# A nanobody against a RelE/StbE toxin, side chain by side chain

We begin with a nanobody that lies across the helices and one strand of a bacterial type II toxin-antitoxin mRNA interferase of the RelE/StbE family. Every structure and binding outcome here is computed, and none has been measured.

The target: MFTLVVPDQFLKTANKFFNRHPDLISQLIKIIEILINDPLHPSLQLHSLKGKFKGLSAIRLAYKYRITIIMQIEKKEITLIDIGSHNNIYR

The starting design: QVQLVESGGGLVQAGGSLRLSCAASGFTSRIFIMRWYRQAPGKEREWVAAILPRFDFTYYADSVKGRFTISRDNAKNTVYLQMNSLKPEDTAVYYCNVLLVDAGGRLESYWGQGTQVTVSA

In silico complex, binder last:
Amino acid sequence: MFTLVVPDQFLKTANKFFNRHPDLISQLIKIIEILINDPLHPSLQLHSLKGKFKGLSAIRLAYKYRITIIMQIEKKEITLIDIGSHNNIYR
Amino acid sequence: QVQLVESGGGLVQAGGSLRLSCAASGFTSRIFIMRWYRQAPGKEREWVAAILPRFDFTYYADSVKGRFTISRDNAKNTVYLQMNSLKPEDTAVYYCNVLLVDAGGRLESYWGQGTQVTVSA
Repeated sequence: MFTLVVPDQFLKTANKFFNRHPDLISQLIKIIEILINDPLHPSLQLHSLKGKFKGLSAIRLAYKYRITIIMQIEKKEITLIDIGSHNNIYR
Repeated sequence: QVQLVESGGGLVQAGGSLRLSCAASGFTSRIFIMRWYRQAPGKEREWVAAILPRFDFTYYADSVKGRFTISRDNAKNTVYLQMNSLKPEDTAVYYCNVLLVDAGGRLESYWGQGTQVTVSA
């Protein structure tokens, strides 16, 4: 079981995102459940990021949208960092 | 210590109504999500409804949309599930779940003991 960490900055970013995409809030709920129970679940499409985002990973929120995370396996912690479209979140 | 106490379950005829309550106490952390789950005999536990106070958002499983309403008492840490037009397939143990956010941002999950709902034909 992993502990999820949801920093205040992520909550602020999420408020802005879900104001524009309220239909995706239910998907966030599903992702939180999956992350806690099995962060390697194939539906998340987890992958490591490279370059200036090295140390971060990304998971799928929806077809065009991703959440960036930090996964600390030794601590069994997952920190939610940012949320947005694929083109914008990696800028 | 965090405590969740469900109440309001019982036996009701099909077409009837029940109101479940979940009173949460014993914490100073913020509530991130409060949810109702149910588990029928021989089946896996399933989502029923959720309320996310920060987003002013409620969400329902397809099987209960239009019949069940989740709500929250602003003055109390209490969540309700109003269940209308009940069907025999709604028979299950209903569980309250809360995700709290502590000062460090960590989510902690807590479960109630459950309350039995039985809907007779």

Numbering is sequential along each chain and follows no antibody scheme. The binder's CDR2 covers largely hydrophobic helical surface, including target Phe18, Ile25 and Ile29. In CDR1, Arg30 and Arg35 form salt bridges with target Asp8 and Glu33, respectively. CDR3 pairs backbone to backbone with target Leu4 and Val6.

We build each candidate on the best design so far, the working design, and compare the two.

## CDR2 on the helices

When you put Leu52 to Arg into the binder, predicted affinity falls sharply. The leucine rests on target Ile29, and with arginine there is no reliable pose. Presumably this hydrophobic spot cannot accommodate a charge.

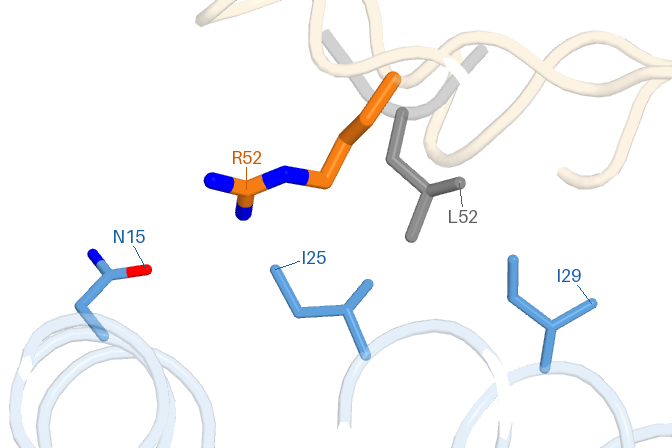
Leu52 to Arg, overlaid on the earlier pose, with the old side chain gray, the new one orange, and target Asn15, Ile25 and Ile29 blue. Each close-up shows one of several predicted models, with close polar atoms joined by dashes; the text follows the consensus of the predictions, so the two can differ.

In the Phe55 to Ala variant, modeled binding is much weaker than in the working design. The ring covers target Ala14, Asn15 and Phe18, which a methyl group probably cannot do, and the binder's placement becomes uncertain.

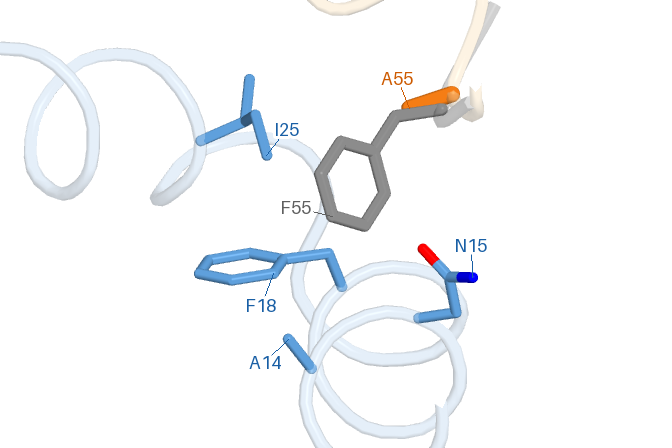
Phe55 to Ala, beside target Ala14, Asn15, Phe18 and Ile25.

## Around target Ile32

Leu99 to Asn, in CDR3, weakens predicted binding. The leucine only grazes target Ile32, yet the variant has no dependable pose. So light a contact does not explain the loss.

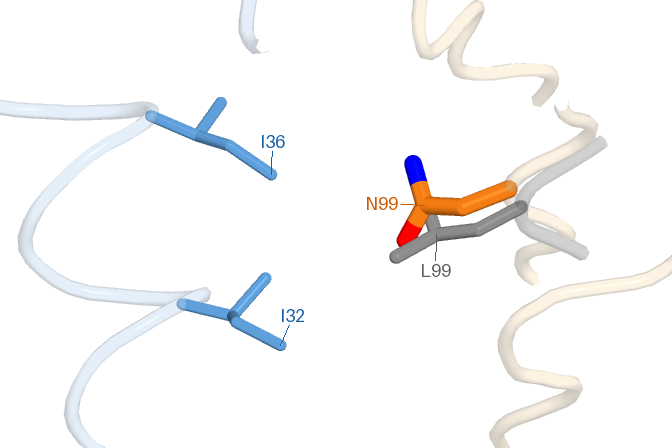
Leu99 to Asn, near target Ile32 and Ile36.

Ile33 to Leu, in CDR1, is computed to be highly favorable for binding. Isoleucine just brushes target Ile32, whereas leucine settles against target Ile29. Moving the branch outward may improve the fit, although binder Phe32, Tyr37 and Tyr59 lose contacts with target Leu11, Glu33 and Ile29, respectively. We carry Leu33 forward.

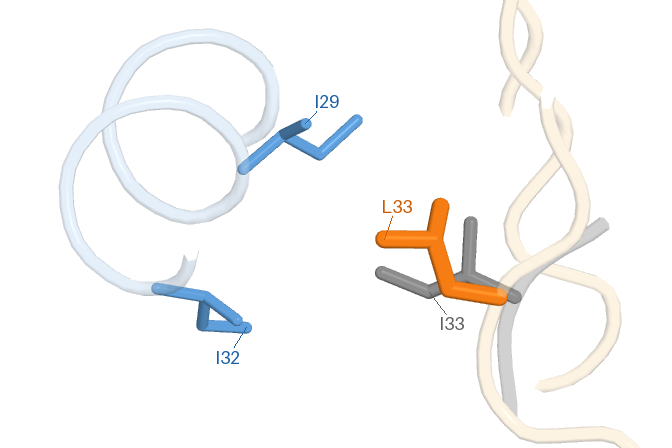
Ile33 to Leu, with target Ile29 and Ile32.

## The side chains of CDR2

What Phe55 to Leu and Tyr59 to Trp together do to predicted binding is weaken it greatly. The pair removes the ring beside target Phe18 and enlarges the one against target Ser26 and Lys30. No clear pose emerges, and either change could be responsible.

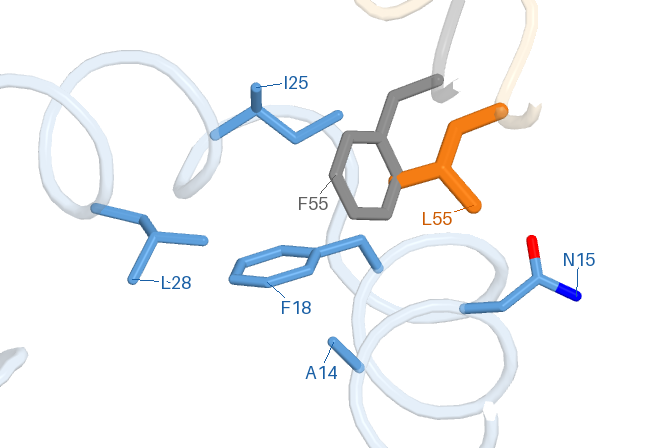
Phe55 to Leu, among target Ala14, Asn15, Phe18, Ile25 and Leu28.

What is modeled next is Phe57 to Ser with Tyr59 to Leu, and the pair appears to enhance binding. Phe57 spans target Ile25, Ser26 and Ile29, while serine keeps only Ile25. Binder position 59 stays on target Lys30 and trades Ser26 for Ile29, which binder Leu33 releases. Leucine may suit that hydrophobic surface, but we cannot divide the credit. Both changes join the working design.

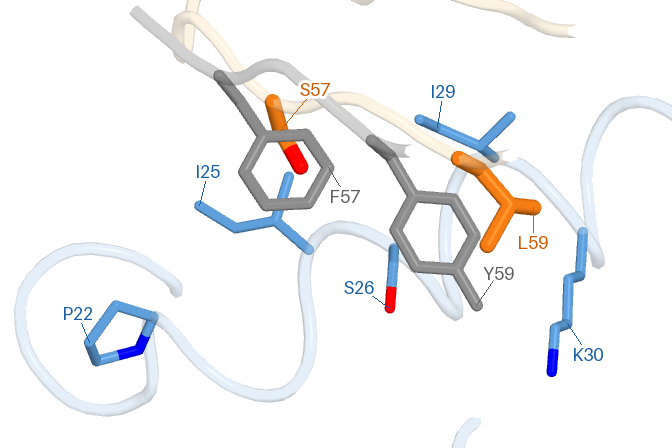
Phe57 to Ser and Tyr59 to Leu, along target Ile25, Ser26, Ile29 and Lys30.

When you put in Phe55 to Trp, predicted affinity rises. The indole keeps target Ala14, Asn15, Phe18 and Ile25, reaches Leu28, and adds a hydrogen bond to Asn15. Binder Ser57 also gains a hydrogen bond to the backbone of target Ser26. Together with the alanine result, this suggests a site that rewards a broad aromatic side chain. We keep Trp55.

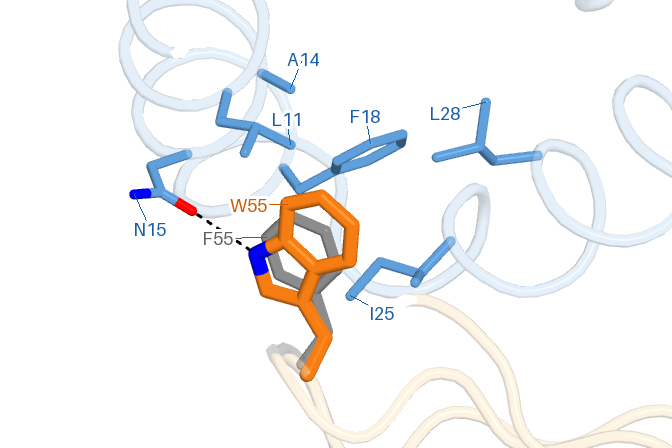
Phe55 to Trp, among target Ala14, Asn15, Phe18, Ile25 and Leu28.

In the Leu52 to Trp variant, computed binding is far weaker than in the working design. Leucine touches target Leu28 and Ile29, and tryptophan adds Ile25 and Ile32. Other contacts appear too, but the binder loses its salt bridge to target Asp8 and some packing on Leu11 and Ala14. The bulk may unseat its neighbors, so touching more residues need not mean fitting better.

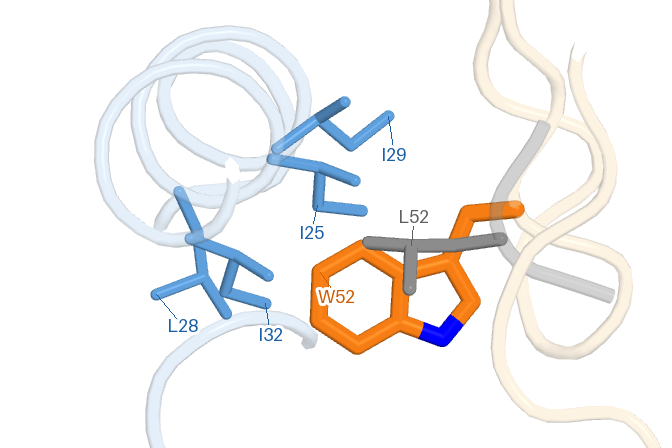
Leu52 to Trp, against target Ile25, Leu28, Ile29 and Ile32.

## The helix from target Ile25 to Glu33

Leu33 to Met with Arg35 to Tyr greatly weakens predicted binding. Methionine lies against target Ile29 and Ile32, but tyrosine only skims the surface and cannot form the salt bridge to target Glu33. That lost charge pair is a plausible cause, though the changes come together and contacts with target Asp8, Ser26 and Leu28 are also lost.

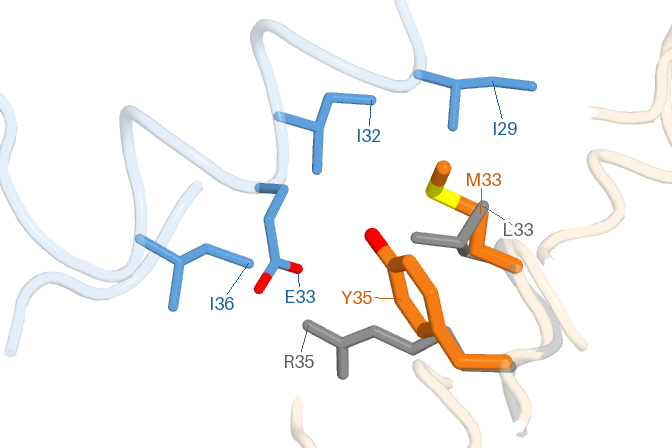
Leu33 to Met and Arg35 to Tyr, facing target Ile29, Ile32, Glu33 and Ile36.

Arg35 to Ile is predicted to be unfavorable for binding. It exchanges the salt bridge with target Glu33 for hydrophobic contact with target Ile29, which apparently does not make up the difference.

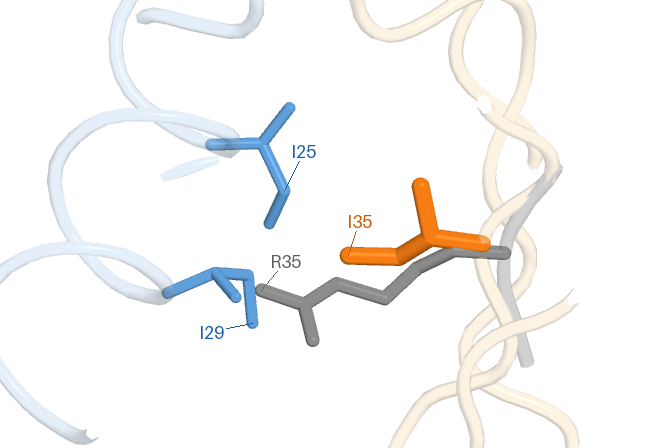
Arg35 to Ile near target Ile25 and Ile29, with the old binder overlaid on the new pose.

What Phe32 to Val and Ser57 to Leu do to modeled binding is weaken it severely. In the working design, Phe32 bridges target Val6 and Ile32, and Ser57 bonds to the backbone of target Ser26. Valine has less reach and leucine has no hydroxyl, so either could hurt, and we have no trustworthy pose to inspect.

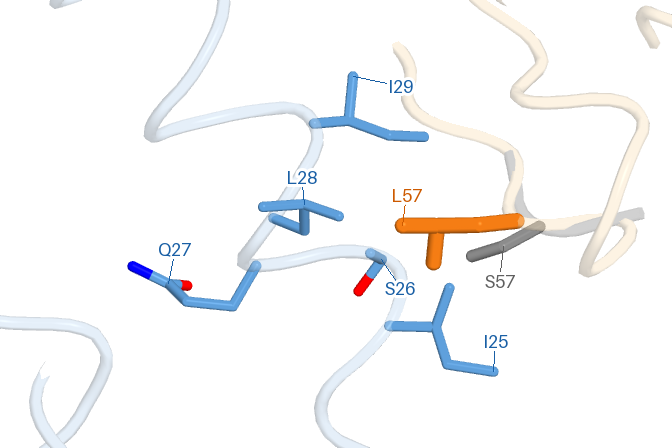
Ser57 to Leu, overlaid on the earlier pose, beside target Ile25 through Ile29.

Here we model Arg35 to Met, and it appears to impair binding badly. Methionine is long and flexible but uncharged, and it scarcely reaches target Glu33. Every replacement we have seen here loses the salt bridge, which points to the charge as what matters.

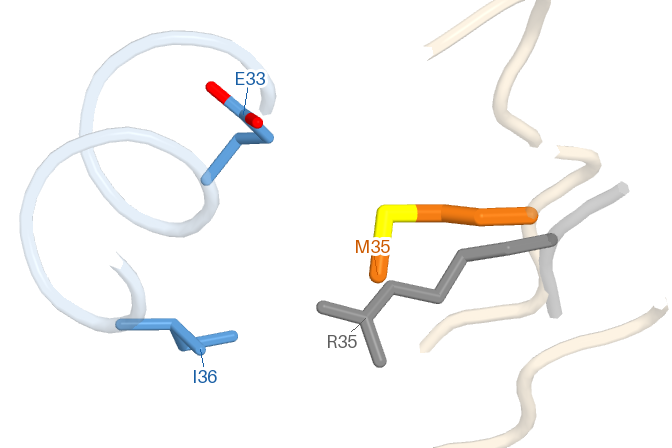
Arg35 to Met, with target Glu33 and Ile36.

## The target's strand and its neighbors

When you put in Leu107 to Gly, predicted affinity roughly holds. Side-chain packing on target Leu4 and Val6 disappears, while the backbone hydrogen bond to Leu4 survives. This position seems to work mainly through its backbone. With no clear gain, we keep leucine.

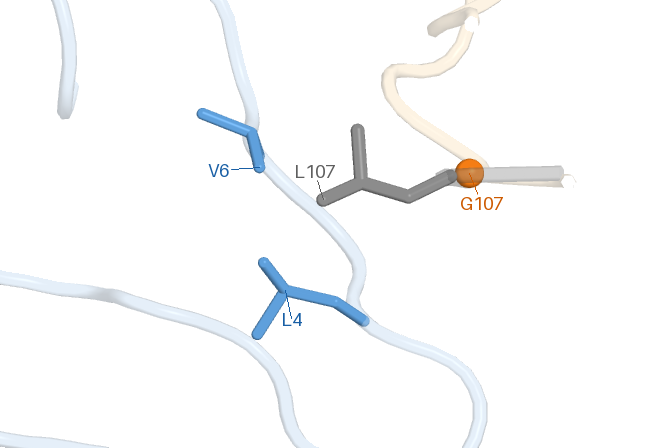
Leu107 to Gly, beside target Leu4 and Val6.

In the candidate with Phe32 to Tyr and Leu107 to Met, modeled binding is much weaker. Methionine preserves leucine's contacts, whereas tyrosine holds target Ile32 but loses Val6, and the contacts of binder Arg54 and Trp55 rearrange. Since position 107 tolerates even glycine, the added hydroxyl is the likelier cause, though it is not tested alone.

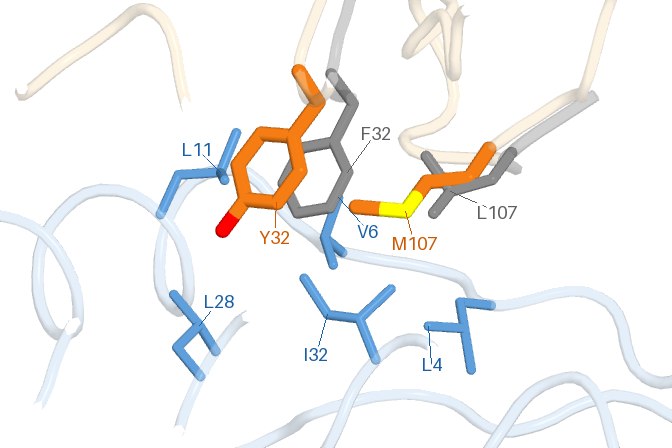
Leu107 to Met and Phe32 to Tyr, with target Leu4, Val6, Leu11, Leu28 and Ile32.

Arg30 to Ser leaves predicted binding essentially unchanged. The salt bridge with target Asp8 goes, and serine finds no lasting partner. This bridge looks dispensable, so its loss probably does not account for the earlier setbacks. The working design retains Arg30.

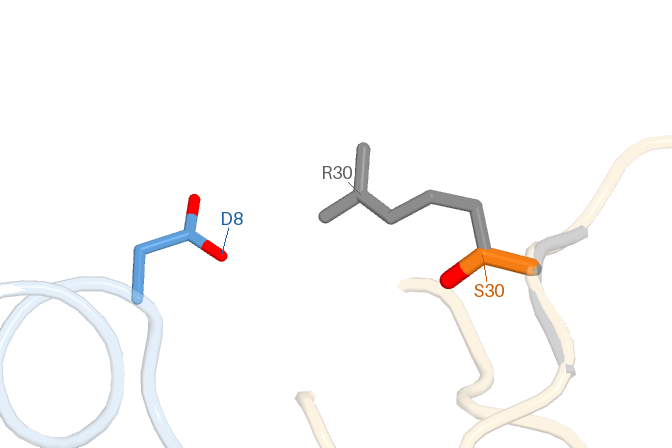
Arg30 to Ser, opposite target Asp8.

Phe32 to Tyr with Ser57 to Phe is computed to be very unfavorable for binding. The binder sits differently: Tyr32 moves to target Ile29 and Glu33, and Phe57 lands on target Val6, Phe10 and Leu11. The starting design accommodates Phe57, so suspicion again falls on tyrosine, without proof.

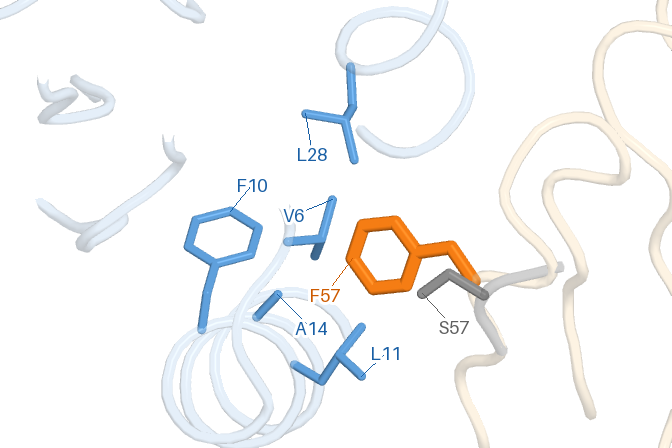
Ser57 to Phe near target Val6, Phe10 and Leu11, with the old binder overlaid on the new pose.

What Val101 to Ile does to predicted binding is leave it about as it is. This CDR3 valine grazes target Val6, and isoleucine adds only a glancing touch on target Leu11, seemingly too little to matter. Valine stays.

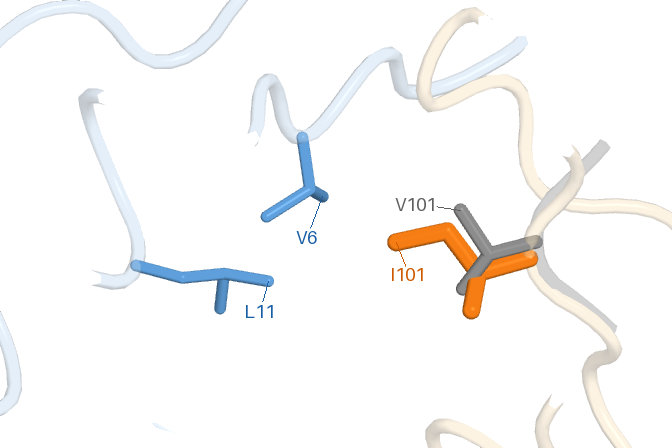
Val101 to Ile, near target Val6 and Leu11.

## The whole interface

The best design overall carries Ile33 to Leu, Phe55 to Trp, Phe57 to Ser and Tyr59 to Leu. It is predicted to bind far better than the starting design, with a confidently modeled interface.

Its sequence: QVQLVESGGGLVQAGGSLRLSCAASGFTSRIFLMRWYRQAPGKEREWVAAILPRWDSTLYADSVKGRFTISRDNAKNTVYLQMNSLKPEDTAVYYCNVLLVDAGGRLESYWGQGTQVTVSA

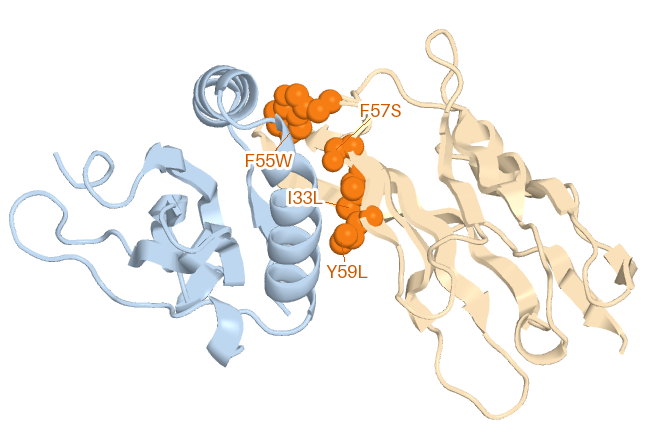
The final complex, with the target pale blue, the binder pale orange, and side chains that differ from the start as orange spheres.

So what does this target want? Along its helices, the predictions favor a large aromatic at binder position 55, with tryptophan the best of those tried, and a positively charged arginine at 35 facing target Glu33. They favor leucines at binder positions 33 and 52, near target Ile29, and Ser57 with Leu59 as a pair. Binder Leu99 is worth keeping, as is Phe32, though the evidence for Phe32 comes only from paired changes.

Along the strand, backbone pairing seems to matter more than the side chain at binder position 107, and positions 30 and 101 also show some latitude. What the predictions warn against is putting charge or bulk at binder position 52, stripping the ring from 55, or neutralizing 35.